Reshaping a minibinder against a DinB-like protein

The starting design is a three-helix minibinder of 63 residues, and its target is a DinB-like domain-containing protein from the Parcubacteria group.

Target sequence: MGKEQETTKEREPMLEVLLKGWRETRQLTLDWIEALSVEQLNQELPRPGLNSYTKHIYEMGEVQRIYTAVLVGEKPDMEKVTSLTFESEKMVTKTKDELKQFLNECDRKFYEVVNKVKDWQEKVSVFGVDVSKFGVIELLIRHETLHHGQFIAFGYILGIQFPQSWIDAWALPTK

Starting binder sequence: MSLFEEIYEEIRERLSPDTNPYDLAYEMAEKYFERMKKSIDDFYIFYSFILGIIEFVRAEQSR

In silico complex, binder last:
């Protein structure tokens, strides 16, 4: 009698790779929030667009909500993403926990939806691009990573001391 | 100079209003990927990271 092998349905191996990548990517975002003060997170550069870390972080979570809706065939709420462009003090955080709680709620809903997807090869359209549902997770990772590039460029200009996890991930200067 | 500082300074030098940011991001990802590979093992993740830096620098130039 041989060793008992696991007989339960195995999870999609590609899904597990993608979800590991997402967890690592989101953890970098959370590490950044923890490393900065509320003042640094809300600091605005005199430039167009997303000109503070807080604004970037809200946009990152709202884009995650769009991808989450696409995974289950729901109509995404595009209005919040377009309306986040920068009118006011409403895009200012009072605490780091507020930003973390926002991102954690986006993540909670995302994983709830991930558990409901039956066919990861199913093609969907998002932002004018046709991808599999696997591809939606890849786009999510790439979108947040694009913001990480902007975070570092911001931080370099501002003279921010980078968190160790970011130095390791992106070969950043240590001082 | 760190690898990031090399990348950042090359972007500042090469980016102009006529530059296609996607082409520049791809060229720089190709150029620097093997030096970054110990930290990042996915070419298109690295490309996306560089594109983010490019978009930041581009916004600085759009005054």
């Amino acid at each position: 009698m041989g060793k008992e092998q696991e007989t339960t349905k195995e999870r999609e191996p590609m899904l597990e790779v993608l979800l590991k990548g997402w967890r690592e990517t989101r953890q970098l975002t959370l590490d950044w929030i923890e490393a900065l003060s509320v003042e640094q997170l809300n600091q605005e550069l005199p430039r167009p667009g997303l000109n503070s870390y807080t604004k970037h972080i809200y946009e990152m979570g709202e884009v995650q909500r769009i991808y989450t809706a696409v995974l289950v065939g729901e109509k995404p709420d595009m209005e919040k993403v377009t309306s986040l462009t920068f009118e006011s003090e409403k895009m200012v955080t009072k605490t780091k926990d507020e930003l973390k709680q926002f991102l954690n709620e986006c993540d909670r809903k995302f994983y709830e939806v991930v558990n409901k997807v039956k066919d990861w090869q199913e093609k969907v359209s998002v932002f004018g691009v046709d991808v599999s549902k696997f591809g939606v997770i890849e786009l999510l990772i790439r979108h947040e990573t694009l913001h990480h590039g902007q975070f570092i460029a911001f931080g370099y200009i501002l003279g921010i001391q980078f968190p160790q996890s970011w130095i390791d991930a992106w070969a950043l200067p240590t001082k | 100079m760190s690898l990031f500082e090399e990348i950042y300074e090359e972007i500042r030098e090469r980016l102009s209003p006529d530059t296609n940011p996607y082409d520049l991001a791809y060229e720089m990802a190709e150029k620097y990927f093997e030096r970054m590979k110990k930290s990042i093992d996915d070419f298109y993740i690295f490309y996306s990271f560089i594109l983010g830096i490019i978009e930041f620098v581009r916004a600085e130039q759009s005054r």

Every structure here is predicted, and every binding outcome is inferred from those predictions rather than measured.

The binder's third helix lies along a target helix, with Ile45, Ser48, Phe49, Ile53 and Phe56 covering the target's stretch from Ile141 to Ile157. On the binder's first helix, Phe4, Glu5 and Tyr8 gather around target Tyr156. Binder Met36, Ser39 and Ile40, near the end of the second helix, meet target Asp168 to Ala171.

Each variant makes one swap in the template, meaning the best design so far, and is compared with it. A swap is carried forward only if it improves predicted binding.

1. M36Q is predicted to leave the binder's hold on the target far looser than the template's. Met36, in the binder's second helix, rests against target Trp170 and Ala171, whereas glutamine finds no lasting contact. The two side chains are similar in length, so the likely problem is a polar amide where a nonpolar group covered the tryptophan.

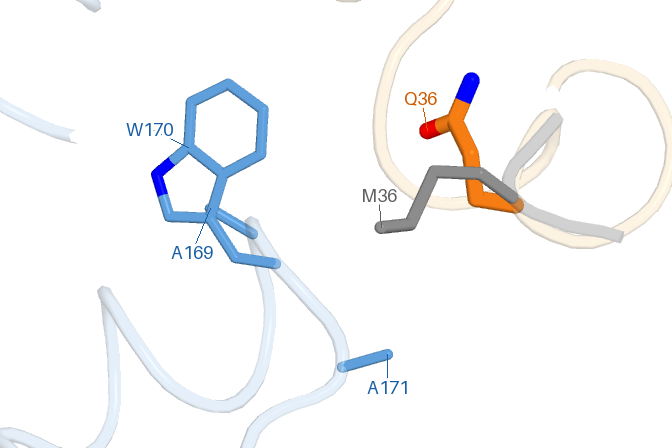
M36Q is shown with the old side chain in gray, the new one in orange, and target Ala169, Trp170 and Ala171 in blue. Only one of the repeated predictions is pictured each time, with dashes for its possible hydrogen bonds; the description keeps to bonds found in a majority of the models.

2. With Y8L, binding is expected to decrease relative to the template. The tyrosine on the binder's first helix lies against target Tyr156, which leucine only grazes. Leucine is hydrophobic, but it seems to lack the reach of an aromatic ring.

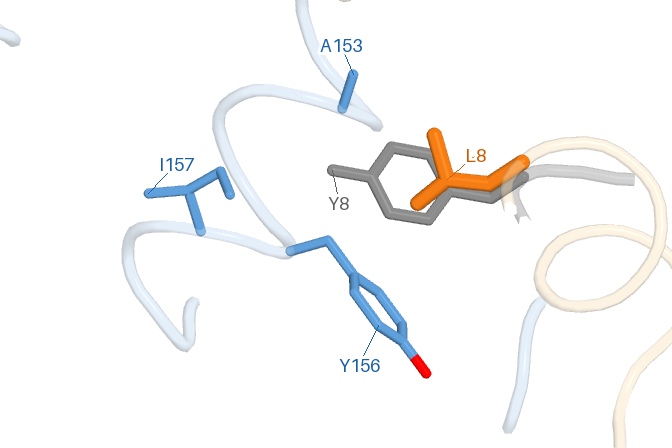
Y8L is shown beside target Ala153, Tyr156 and Ile157.

3. The E5F variant is modelled as binding much less strongly than the template. Glu5, also on the binder's first helix, hydrogen bonds to target Tyr156 and touches target Pro173. With phenylalanine, the binder cannot be placed reliably. The new ring has no way to form that hydrogen bond, which may explain the loss.

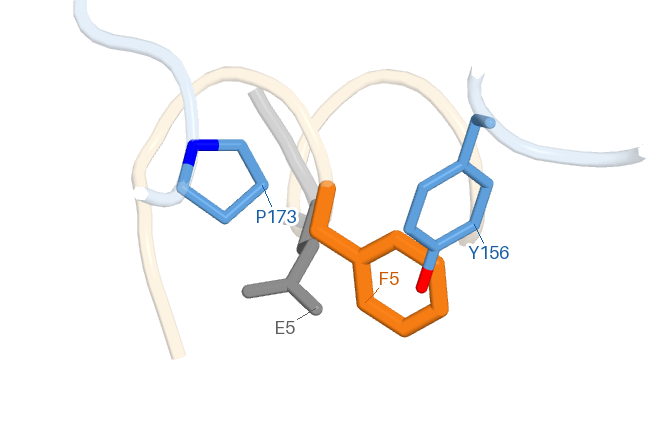
E5F is laid onto the template's pose near target Tyr156 and Pro173.

4. For F49L, predicted affinity goes down. Phe49, in the binder's third helix, sits among target His148, Gly149, Ile152 and Trp170. Leucine keeps these neighbors and adds target Thr145, while some contacts shift elsewhere. The contacts alone do not explain the decline; a flat ring may simply fill the space better.

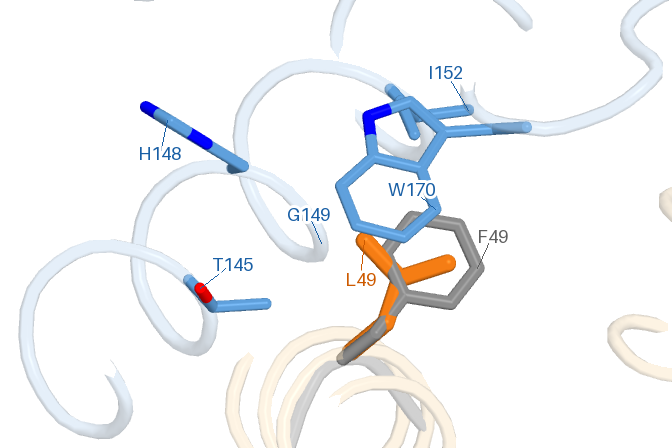
F49L is shown among target Thr145, His148, Gly149, Ile152 and Trp170.

5. Y8F makes essentially no difference to computed binding. Phenylalanine keeps the contact with target Tyr156 and also reaches target Ile157, and binder Phe4 gains a backbone hydrogen bond to target Ala171. Set beside Y8L, this suggests that the ring matters and the hydroxyl is dispensable. The template keeps Tyr8.

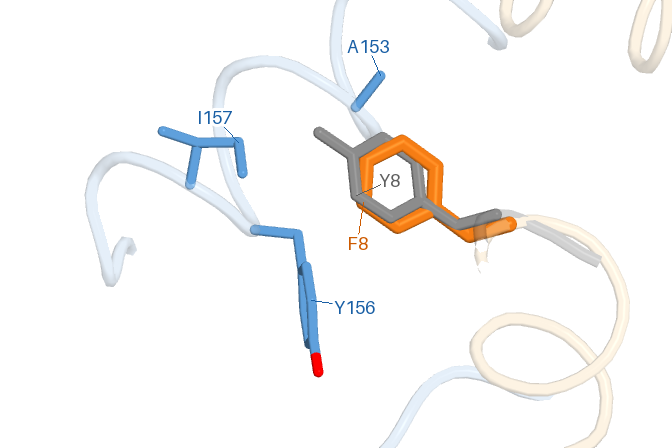
Y8F is shown beside target Ala153, Tyr156 and Ile157.

6. The predicted effect of E5P on binding is strongly unfavorable. Proline still touches target Tyr156, but the hydrogen bond is gone, and both this position and binder Phe4 lose contact with target Pro173. Proline's constrained backbone may also disturb the start of the first helix.

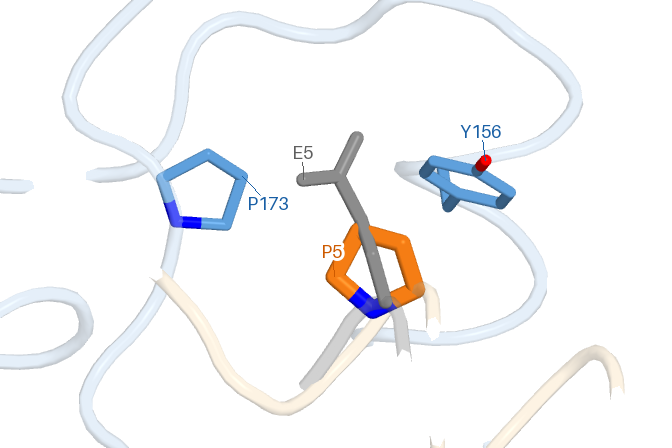
E5P is shown with target Tyr156 and Pro173.

7. I53T greatly loosens the binder's modelled hold. In the template, Ile53 of the third helix covers target Gly149, and with threonine no dependable bound arrangement emerges. Glycine leaves an open patch on a helix, and the smaller, more polar threonine is probably a poor cover for it.

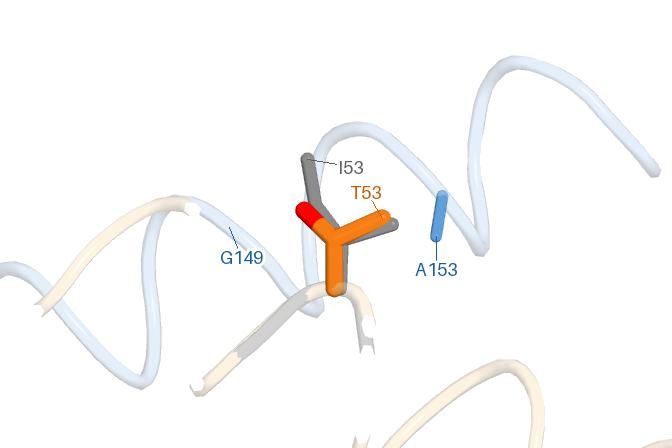
I53T is overlaid on the template's pose by target Gly149 and Ala153.

8. Once I45S is made, binding is expected to fall sharply. Binder Ile45, early in the third helix, nestles against target Ile141, Arg142 and Thr145. The serine variant's position on the target is uncertain, plausibly because a small hydroxyl side chain cannot replace so much nonpolar surface.

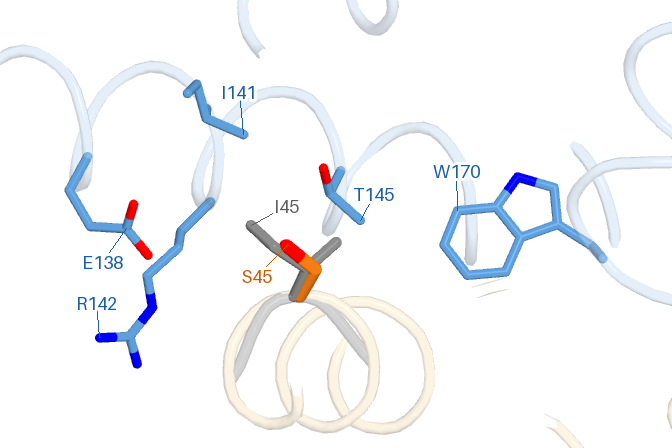
I45S is laid onto the template's pose near target Ile141, Arg142 and Thr145.

9. The E5R variant is predicted to bind far more weakly than the template. It has no trustworthy placement, so nothing can be seen to replace glutamate's contacts with target Tyr156 and Pro173. Arginine's side chain, like those of phenylalanine and proline, cannot accept a hydrogen bond as a carboxylate does, which offers one explanation for all three results.

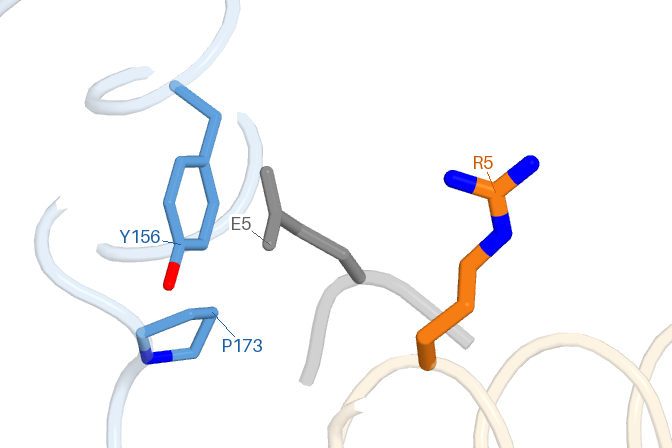
E5R is shown with target Tyr156 and Pro173.

10. F4Y sends computed affinity steeply down. Phe4, on the binder's first helix, is tucked among target Ile152, Tyr156, Leu172 and Pro173, and the tyrosine variant does not settle convincingly on the target. This largely nonpolar pocket may have neither room nor a partner for a hydroxyl, although the same group matters little at binder position 8.

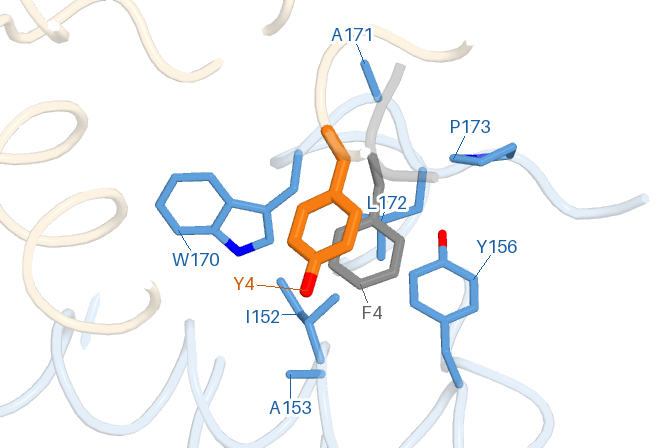
F4Y is shown among target Ile152, Tyr156, Leu172 and Pro173.

11. S39R is predicted to improve binding. At the end of the binder's second helix, serine hydrogen bonds to the backbone of target Asp168 and touches target Ala169. Arginine does both and extends to target Ala171. That alanine also gains a contact with binder Leu3 and a backbone hydrogen bond with binder Phe4, while binder Ile45 loses touch with target Arg142. The longer side chain may help secure this target loop. This variant becomes the template.

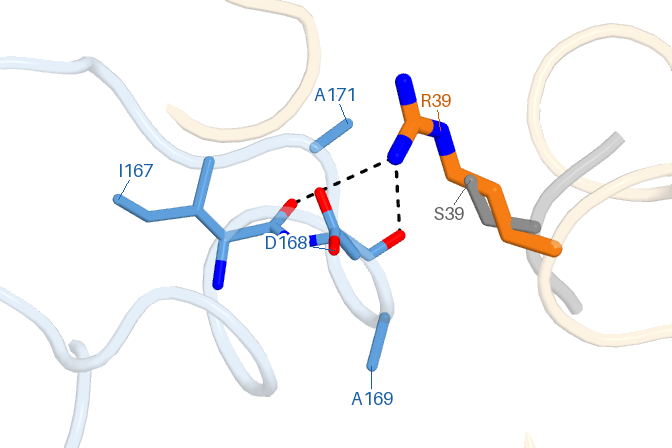
S39R is shown beside target Ile167, Asp168, Ala169 and Ala171.

12. E60Y has a strongly unfavorable effect on modelled binding. Glu60, late in the binder's third helix, only brushes target Pro46 and Ile157, yet with tyrosine the complex is no longer predicted with confidence. Such faint contacts do not explain so large a loss.

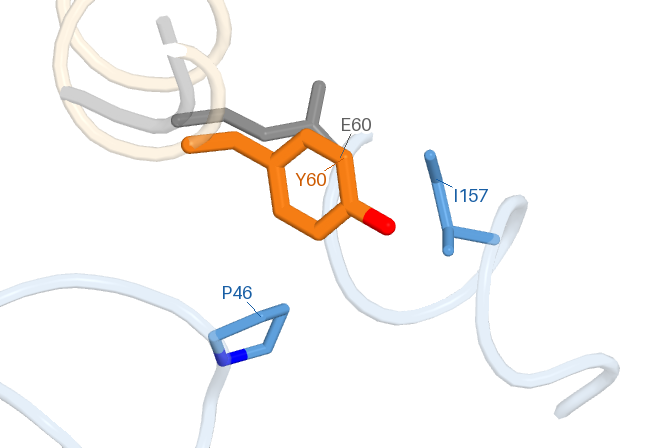
E60Y is overlaid on the template's pose by target Pro46 and Ile157.

13. S48R leaves the predicted hold much looser than the template's. Ser48, on the binder's third helix, sits against target Arg142 and hydrogen bonds to it. The variant has no clear docking position, probably because it puts a bulky, positive side chain next to another. Arginine's value evidently depends on its surroundings.

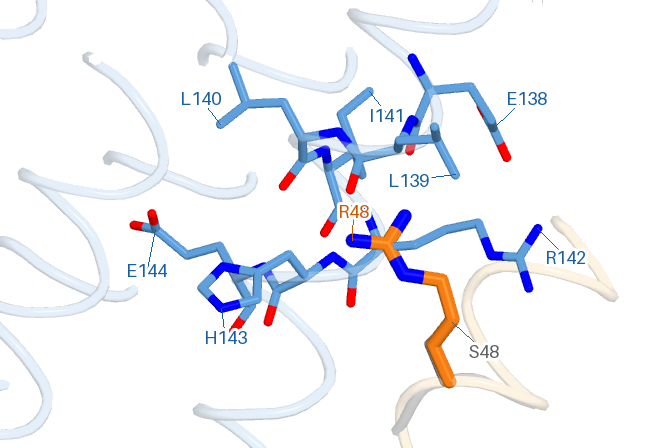
S48R is laid onto the template's pose along target Glu138 to Glu144, including Arg142.

14. With I40P, binding is expected to decrease greatly. Ile40, in the loop between the binder's second and third helices, leans on target Trp170. The proline variant cannot be reliably positioned. Its ring may bend the loop unsuitably while offering the tryptophan less surface.

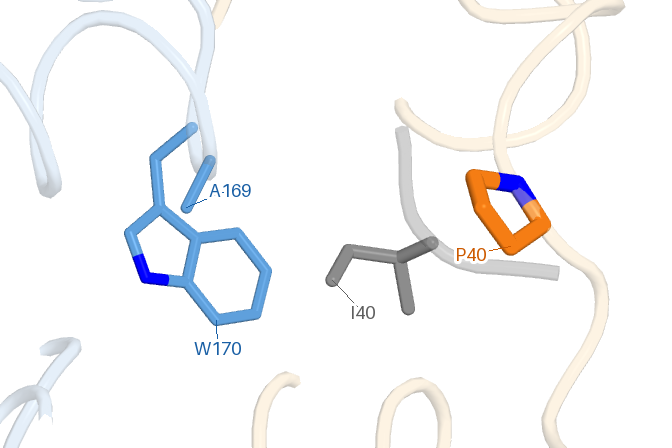
I40P is overlaid on the template's pose near target Ala169 and Trp170.

15. The I40L variant is computed to bind about as strongly as the template. Leucine meets target Trp170 just as isoleucine does. Together with the proline result, this suggests that the branching can vary as long as a sizeable nonpolar side chain sits on an ordinary backbone. Ile40 stays.

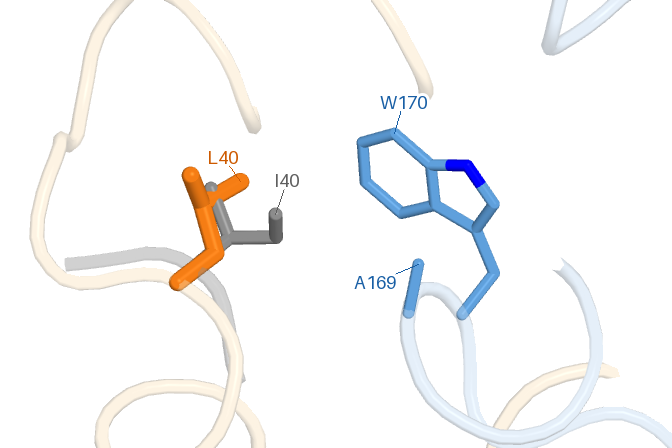
I40L is shown beside target Ala169 and Trp170.

16. For F49I, predicted affinity drops a long way. In the current template, Phe49 contacts target Gly149, Ile152 and Trp170, while the isoleucine variant yields no credible bound arrangement. Both aliphatic replacements fall short of the ring, and isoleucine may fare worse than leucine because it branches closer to the backbone.

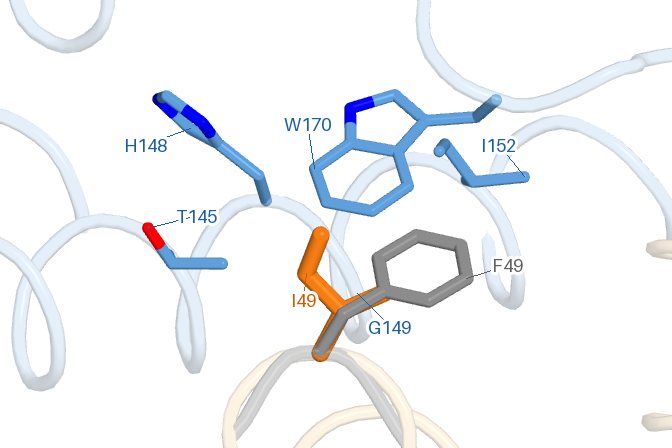
F49I is laid onto the template's pose among target Gly149, Ile152 and Trp170.

17. L3N is expected to impair binding. Leu3, at the start of the binder's first helix, rests on target Ala171. Asparagine hardly reaches it, and the backbone hydrogen bond between binder Phe4 and that alanine disappears. Binder Met36 and Ile45 regain contacts with target Ala171 and Arg142, respectively, but apparently these do not make up for the nonpolar leucine.

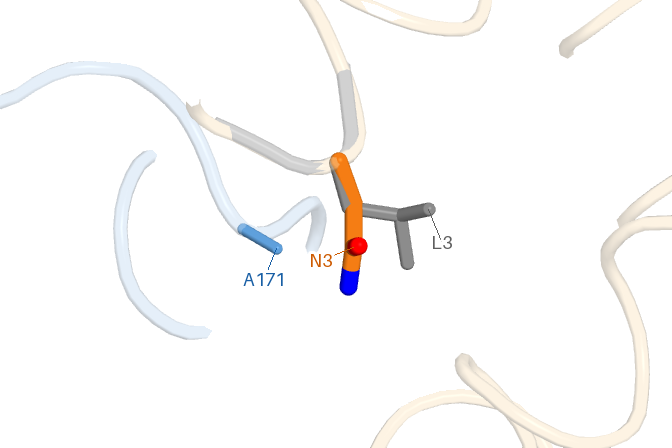
L3N is shown next to target Ala171.

18. The computed effect of F56D on binding is severely unfavorable. Phe56, on the binder's third helix, lies against target Ala153, Phe154 and Ile157, and with aspartate the binder's placement becomes unreliable. Burying a charge against this hydrophobic patch would likely strip away its water with little in return.

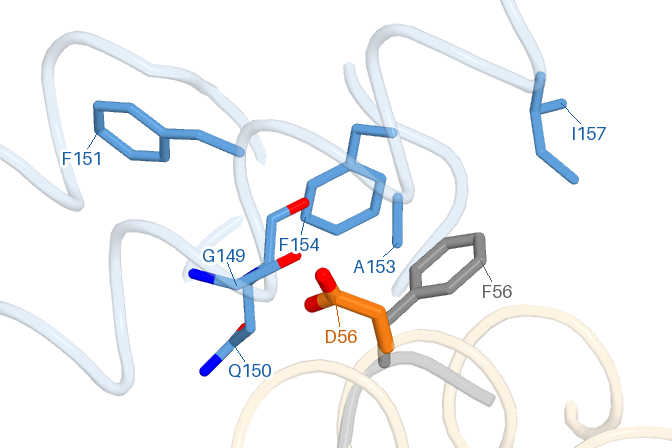
F56D is overlaid on the template's pose near target Ala153, Phe154 and Ile157.

19. F56A tightens the predicted hold relative to the template. Alanine keeps the contact with target Phe154, gives up those with target Ala153 and Ile157, and picks up target Gln150. Binder Glu60 now settles against target Pro46 and Ile157. A small nonpolar side chain may let this end of the helix seat more closely, without the cost of aspartate's charge. This variant becomes the template.

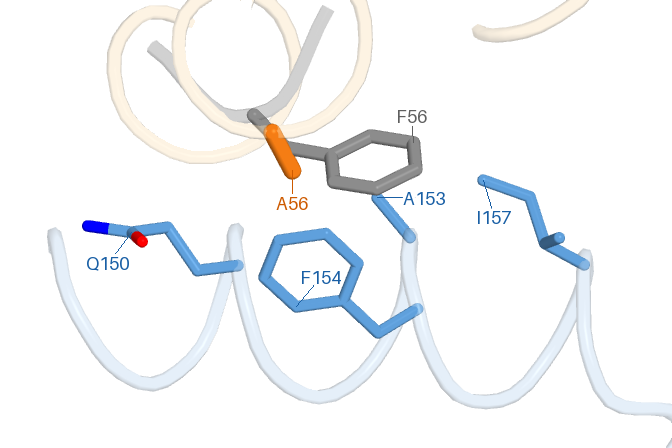
F56A is shown among target Gln150, Ala153, Phe154 and Ile157.

The best design overall carries S39R and F56A. It is predicted to bind far better than the starting design, and its interface is modelled with confidence.

Final binder sequence: MSLFEEIYEEIRERLSPDTNPYDLAYEMAEKYFERMKKRIDDFYIFYSFILGIIEAVRAEQSR

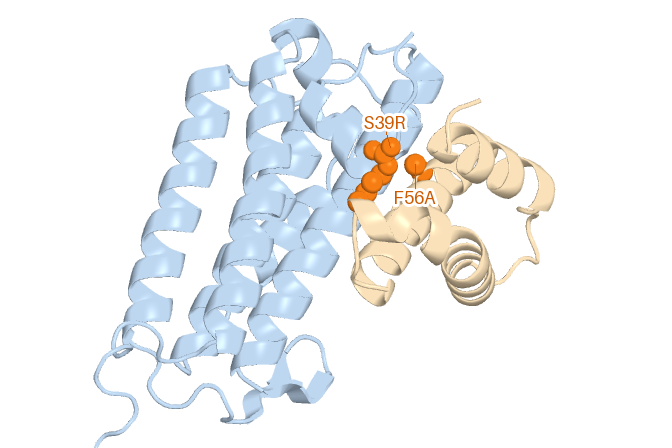
The final complex is shown with the target in pale blue, the binder in pale orange, and the side chains changed by S39R and F56A as orange spheres.

For this target, the predictions favor a binder with closely fitted nonpolar side chains along the helix from target Ile141 to Ile157 and around target Trp170. On the binder, that means phenylalanine at positions 4 and 49, isoleucine at 45 and 53, methionine at 36 and leucine at 3. There is some freedom at position 8, which takes tyrosine or phenylalanine, and at position 40, which takes isoleucine or leucine. At position 56, small, nonpolar alanine is preferred to a large ring.

The favored polar contacts join binder Glu5 to target Tyr156, binder Ser48 to target Arg142, and binder Arg39 to the backbone of target Asp168, with the arginine also reaching target Ala171.

Within the binder, the predictions argue against polar replacements at the nonpolar positions, aliphatic substitutes for the rings at 8 and 49, proline at 5 or 40, phenylalanine or arginine at 5, arginine at 48 and tyrosine at 60. They favor a size and shape suited to each site, which can mean a longer side chain in one place and a shorter one in another.